A histidine on a helix sits among the residues of this binding site. The target is a ferritin/DPS domain-containing protein from unclassified Caudoviricetes, and the binder is a nanobody. All structures and binding effects here are computed predictions, not measurements.

Target sequence: MGNYSTAYYSAVALANDMKHVHTHAKGTLFDNIHNICNEYYEKANEEADTLAELAIEKEEAIMNPSYLLDGLDYKPTNYSRYSFELAMHTVMDCIEKYLVVLANLRNKTDDPSVQSLLDDMMRYWNKEKDYKIKARLADSDWE

Starting nanobody: QVQLQESGGGLVQPGGSLRLSCAASGTTVSEHAMGWYRQAPGKERELVASITSSGYTYYAESVEGRFTISRDNVKNTLYLQMNSLKPEDTAMYYCRDFFYDSWGQGTQVTVSS

Structure prediction before any mutation:
Amino acid sequence: MGNYSTAYYSAVALANDMKHVHTHAKGTLFDNIHNICNEYYEKANEEADTLAELAIEKEEAIMNPSYLLDGLDYKPTNYSRYSFELAMHTVMDCIEKYLVVLANLRNKTDDPSVQSLLDDMMRYWNKEKDYKIKARLADSDWE
Amino acid sequence: QVQLQESGGGLVQPGGSLRLSCAASGTTVSEHAMGWYRQAPGKERELVASITSSGYTYYAESVEGRFTISRDNVKNTLYLQMNSLKPEDTAMYYCRDFFYDSWGQGTQVTVSS
């Protein structure tokens, strides 16, 4: 599996995980979980499209991700419900896994336009993980 | 039925160290995100440190660099290593499993001369 294809599948996996948390939100902060995860779902799908186009441009084969997601060495989130703190920890974990894949691709490409694009992607998710998610965890209610 | 039991608290001088333990039953410490909270007298509980199922960690700003969260899957135990303790760290410390929303009974940490 090529490096661009791997990043594409990782973005699809992130989108699927965000959708799952989005549809299984529970508790007092339901709307917050729902909206946050929907934003991340849409962003991940946008980046998946971009990464798929890059993979095609680099002549890497792409399979239908629904077929490959069953075979990925990656455990998707699958809890039956997500309260706010569980959702935020799950989101942080999912974002980190995606960032590792983007960083690996960044290290293996010499194309400055691709490097710039990947830097923009990584900057967005690092800000979400290191600033916004952490702020939400610091200010969370116990009940 | 999930049970969490904290231990390892006590009285320590400023600058000292303590290691808190949270023994779990009815859940596996690596299966879900887990965390340590503390509550000082007259204050609300605050999240001090947490660890995701994949091992990624969060620390409150007030303890970053001094506290380390970890777990031992064989002993099914969550730990909080607390170094360079300050009087401000005096509180009851609680272990929490974020999926079951289970809490332990707490262990007292007192940092005093």

Numbering runs sequentially along each chain, not by an antibody scheme. At the start, all three binder loops (CDR1, CDR2 and CDR3) touch that histidine, target H89. Each design alters the current lead, the best nanobody so far.

## Design 1: position 56

What does Y to F at position 56 do? In CDR2, Y56 rests against target E96 and K129 and hydrogen-bonds to K129.

Prediction: The swap is predicted to improve binding and gives the new lead. F56 lies against target D93, E96 and K97. Losing the hydroxyl may free the ring to settle along the carbon portions of those side chains.

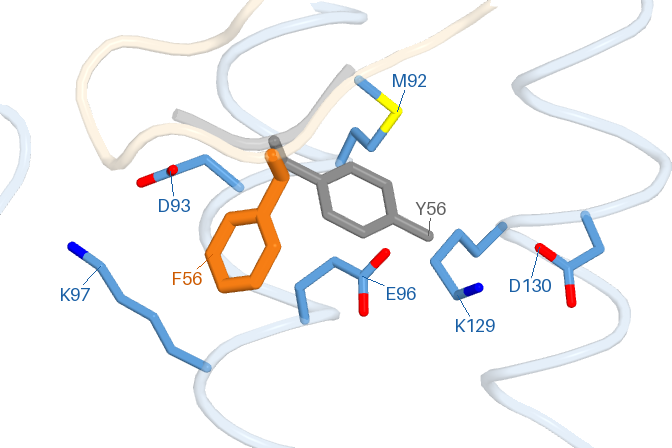
Y (gray) to F (orange) at position 56, with target residues including D93, E96, K97 and K129 in blue. Throughout, dashed lines are the polar contacts of just the one model drawn; the description keeps to bonds found in a majority of the models.

## Design 2: position 54

How does S to K at position 54 fare? This CDR2 serine hydrogen-bonds to target D93 and K97, with a backbone bond to D93 as well.

Prediction: A large predicted loss, with no reliable placement of the nanobody. Lysine may be too long to reproduce serine's close bonds.

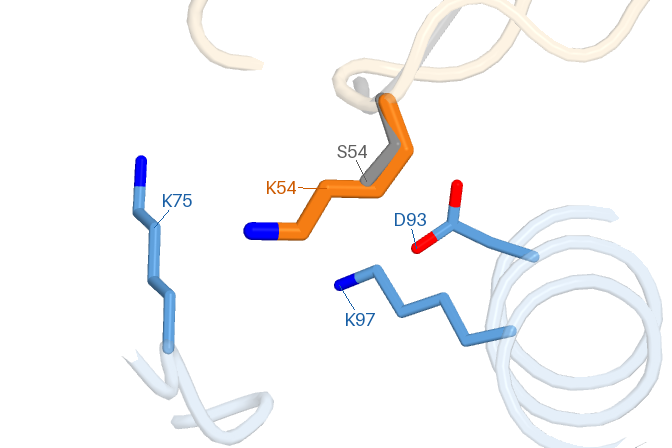
S to K at position 54, overlaid on the earlier pose, with target K75, D93 and K97.

## Design 3: positions 54 and 96

What about S to N at position 54 with R to M at position 96? S54 bonds to target D93 and K97, while R96 in CDR3 forms a salt bridge with target E85.

Prediction: This is expected to be a much weaker binder, and its docking is uncertain. Crowding at 54 or loss of the charge pair could be responsible.

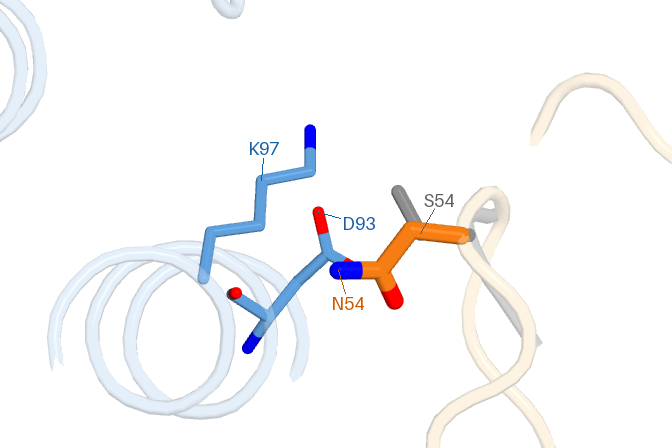
S to N at position 54, overlaid on the earlier pose, with target D93 and K97.

## Design 4: position 54

What follows from S to T at position 54, where serine bonds to target D93 and K97?

Prediction: The design is far inferior by the score and has no dependable binding geometry. Threonine keeps a hydroxyl, so even one added methyl group seems too much here.

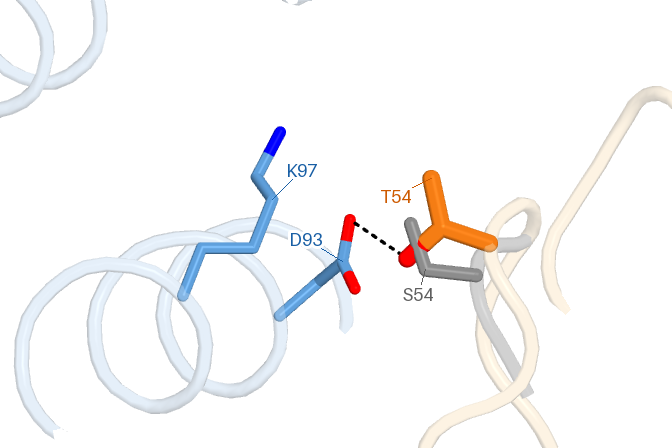
S to T at position 54, with target D93 and K97.

## Design 5: position 99

How does F to I at position 99 compare? In CDR3, F99 contacts target Y79, R81 and L86, with a backbone hydrogen bond to R81.

Prediction: The swap is predicted to impair binding sharply, and no convincing complex emerges. Branched isoleucine probably cannot cover this patch as a flat ring does.

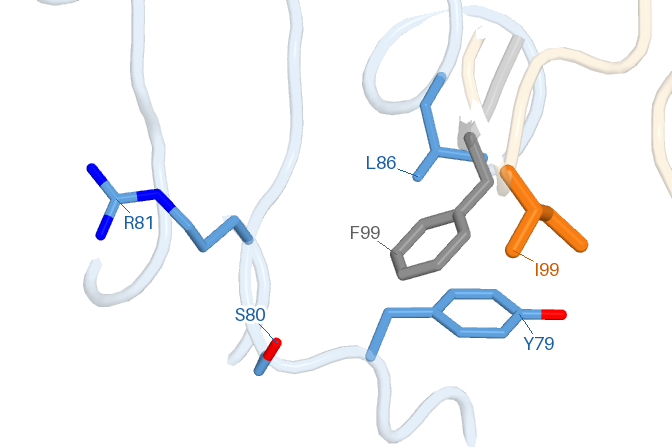
F to I at position 99, with target Y79, R81 and L86.

## Design 6: positions 53 and 58

What do S to A at position 53 and Y to H at position 58 do? In CDR2, S53 grazes target Y79 and D93, and Y58 leans on target M92, K134 and L137.

Prediction: A predicted gain, and both swaps carry forward. A53 brushes D93, and H58 keeps M92 and K134. Binder H32 gains a hydrogen bond to target Y79, while S54 loses its bond to K97. The loops may settle more favorably, though neither swap can be credited alone.

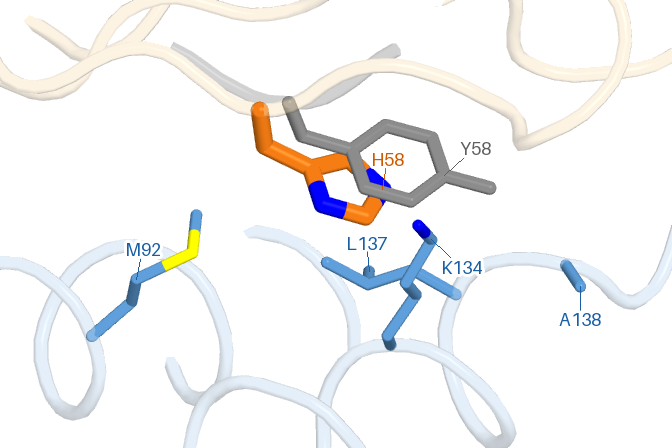
Y to H at position 58, with target M92, K134 and L137.

## Design 7: positions 59 and 96

What comes of Y to L at position 59 with R to S at position 96? Y59 in CDR2 only skims target K134, and R96 pairs with target E85.

Prediction: The design is inferior to the current lead by the score. L59 still skims K134, S96 has no lasting contact, and binder H32 loses its bond to Y79. The lost polar contacts are a plausible cause.

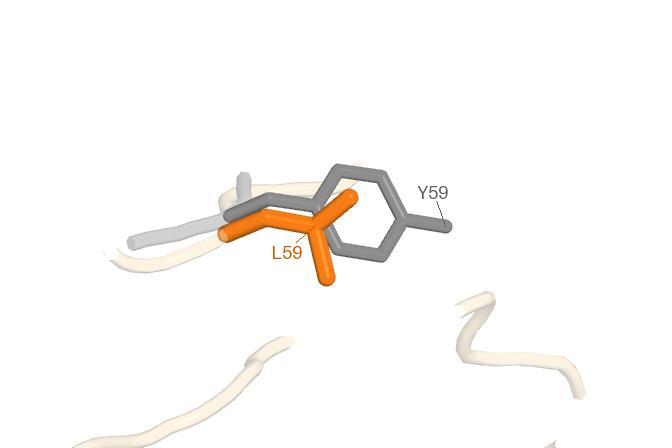
Y to L at position 59, with no target residue near enough to draw.

## Design 8: positions 30 and 99

How do S to N at position 30 and F to Y at position 99 fare? S30 in CDR1 has no stable target partner, and F99 rests on target Y79 and L86.

Prediction: This is expected to be a stronger binder and becomes the current lead. N30 also lacks a partner, and Y99 keeps an aromatic ring on Y79 and L86. The contacts do not explain the gain.

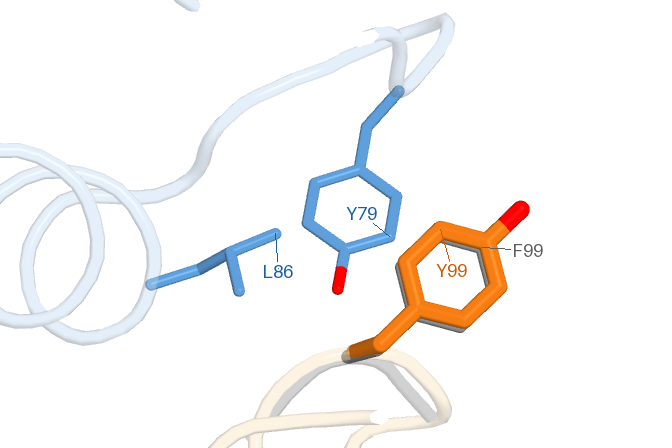
F to Y at position 99, with target Y79 and L86.

## Design 9: positions 50 and 58

What about S to L at position 50 with H to D at position 58? S50 in CDR2 touches and hydrogen-bonds to target H89, and H58 meets target M92 and K134.

Prediction: The pair brings a large predicted loss and no trustworthy pose. Leucine adds bulk and removes a hydroxyl, while aspartate puts charge beside nonpolar M92. Either might disrupt the fit.

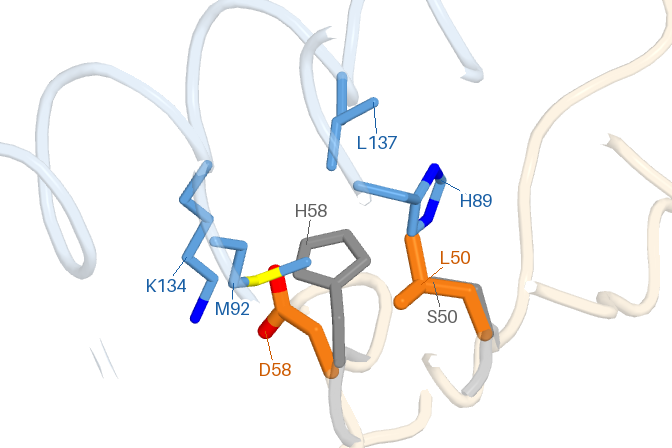
S to L at position 50 and H to D at position 58, overlaid on the earlier pose, with target H89, M92 and K134.

## Design 10: position 56

What does F to R at position 56 do? F56 lies along target D93, E96 and K97.

Prediction: A much weaker binder is expected, with its placement unresolved. Despite the two nearby acids, flexible arginine apparently cannot replace the ring's packing, and K97 may repel it.

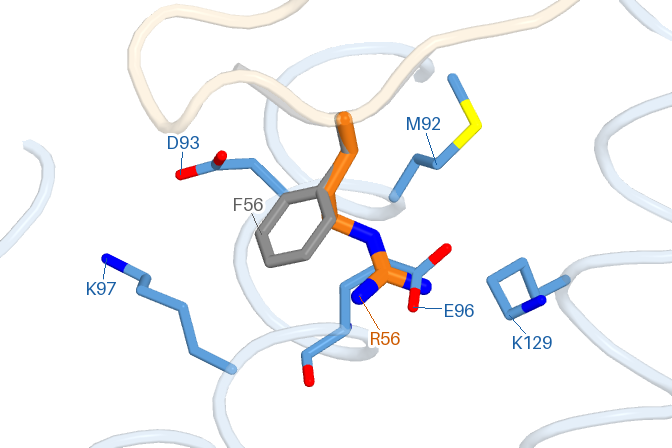
F to R at position 56, overlaid on the earlier pose, with target D93, E96 and K97.

## Design 11: position 50

How does S to H at position 50 compare? The serine sits against target H89 and hydrogen-bonds to it.

Prediction: The swap is predicted to impair binding greatly. H50 touches H89 without the bond, the nanobody shifts, and binder F98 loses contact with target L86. The larger side chain probably pushes the interface out of alignment.

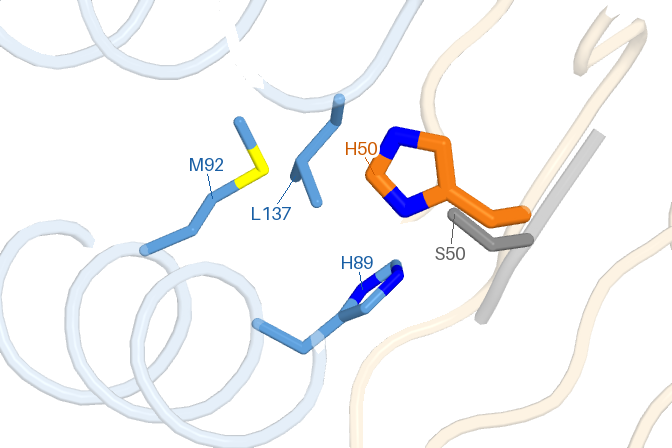
S to H at position 50, with target H89, M92 and L137.

## Design 12: positions 50 and 98

What follows from S to P at position 50 with F to S at position 98? S50 bonds to target H89, and F98 in CDR3 covers target E85, L86 and H89.

Prediction: By the score this is far inferior, and no clear pose forms. The swaps remove a hydroxyl and a ring beside H89, and either loss could matter.

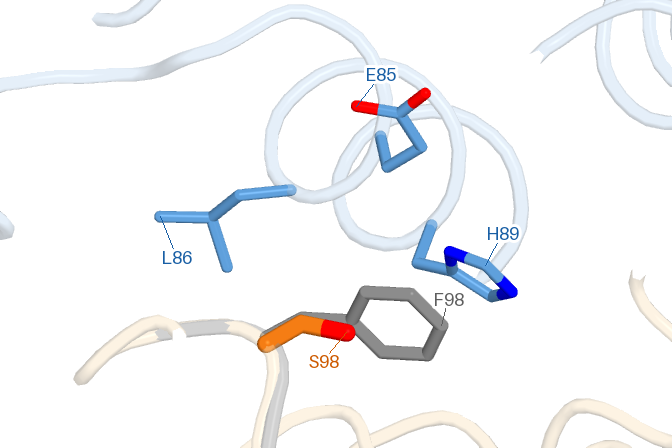
F to S at position 98, overlaid on the earlier pose, with target E85, L86 and H89.

## Design 13: positions 96 and 98

What do R to L at position 96 and F to M at position 98 do? In the current lead, R96 only grazes target E85, while F98 presses on E85, L86 and H89.

Prediction: The predicted loss is large and the docking uncertain. Methionine may be a poor substitute for the broad ring, though removing arginine's charge could contribute.

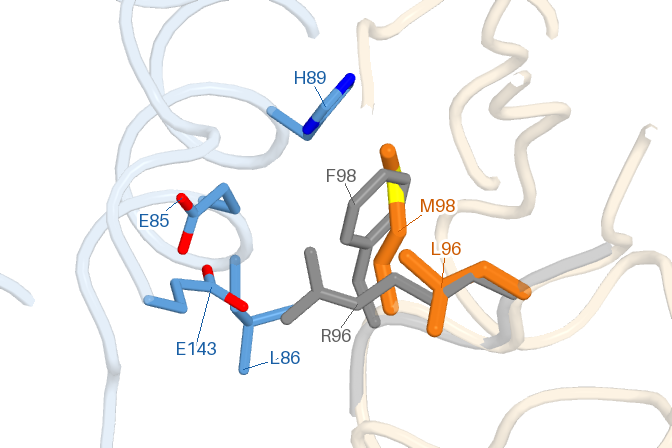
R to L at position 96 and F to M at position 98, overlaid on the earlier pose, with target E85, L86 and H89.

## Design 14: positions 58 and 96

How do H to M at position 58 and R to N at position 96 fare? H58 contacts target M92 and K134, and R96 brushes target E85.

Prediction: Together they are predicted to impair binding severely, leaving no reliable complex. Position 58 may prefer a ring, but the two effects cannot be separated.

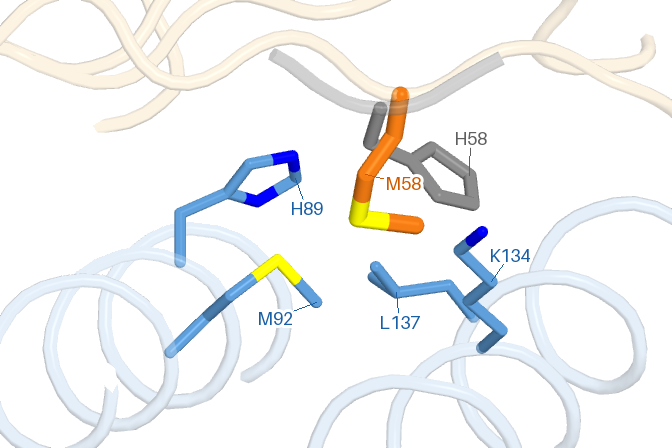
H to M at position 58, with target H89, M92, K134 and L137.

## Design 15: positions 31 and 52

What about E to I at position 31 with T to K at position 52? E31 in CDR1 lightly touches target Y79. T52 in CDR2 nestles against target H89, M92 and D93, hydrogen-bonding to D93.

Prediction: This is expected to be a far weaker binder, with no settled pose. Given threonine's close contacts, the long lysine is the likelier cause, though it is not tested alone.

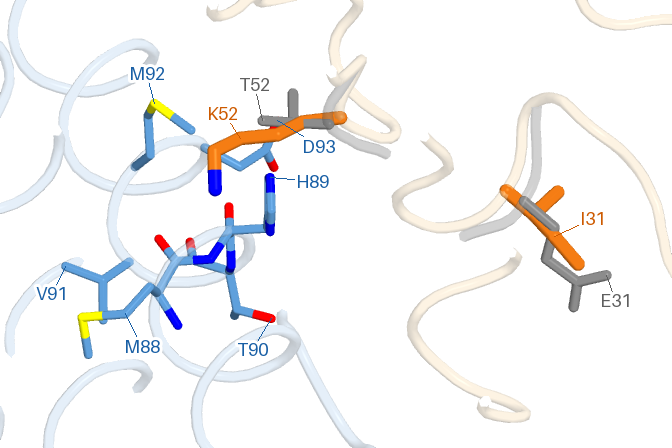
E to I at position 31 and T to K at position 52, overlaid on the earlier pose, with target H89, M92 and D93.

## Design 16: position 54

What comes of S to E at position 54? S54 now hydrogen-bonds only to target D93, including a backbone bond.

Prediction: A large predicted loss, without a credible pose. D93 may repel glutamate, but size better explains why lysine, asparagine and threonine also fare badly.

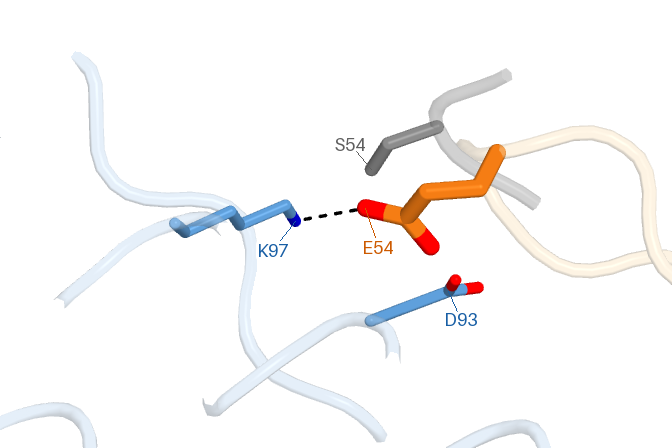
S to E at position 54, with target D93 and K97.

## Design 17: position 33

What does A to S at position 33 do? This CDR1 alanine sits against target H89.

Prediction: The design is far inferior by the score and cannot be placed with confidence. The new hydroxyl may be buried without a suitable partner.

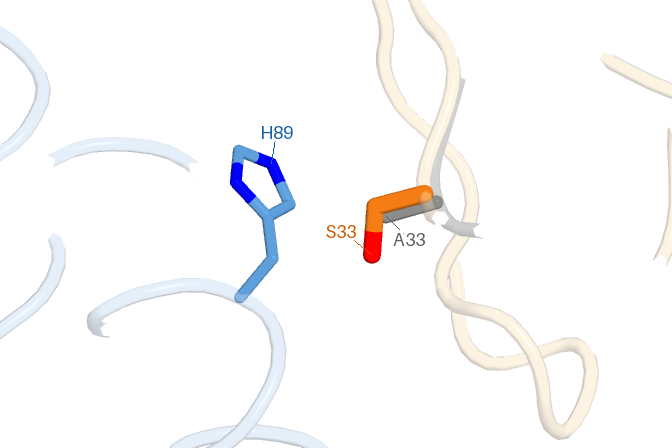
A to S at position 33, with target H89.

## What this target wants

Design 8 is the overall best, a large predicted gain over the start. It carries N30, A53, F56, H58 and Y99.

Final sequence: QVQLQESGGGLVQPGGSLRLSCAASGTTVNEHAMGWYRQAPGKERELVASITASGFTHYAESVEGRFTISRDNVKNTLYLQMNSLKPEDTAMYYCRDFYYDSWGQGTQVTVSS

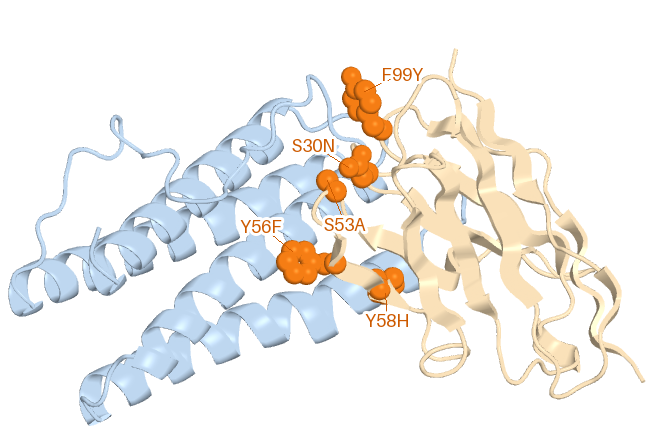
The final complex, with the target pale blue, the binder pale orange and side chains that differ from the start as orange spheres.

The predictions favor small binder residues against target H89 and D93: nonpolar A33, and hydrogen-bonding S50, T52 and S54. Around them they favor rings: F56 along target D93, E96 and K97, H58 on M92 and K134, F98 over E85, L86 and H89, and Y99 on Y79 and L86. The evidence for positions 52, 58 and 98 comes only from paired swaps.

Binder H32 bonds to target Y79, and in the framework, E64 pairs with target K134, L47 touches L137, and E44 touches W142 close to the like-charged D141. None of these binder positions is varied.

The predictions disfavor added bulk at 50 or 54, a hydroxyl at 33, and loss of the ring at 56 or 99. They also lean toward keeping R96, since every design replacing it fares worse, although always alongside another swap.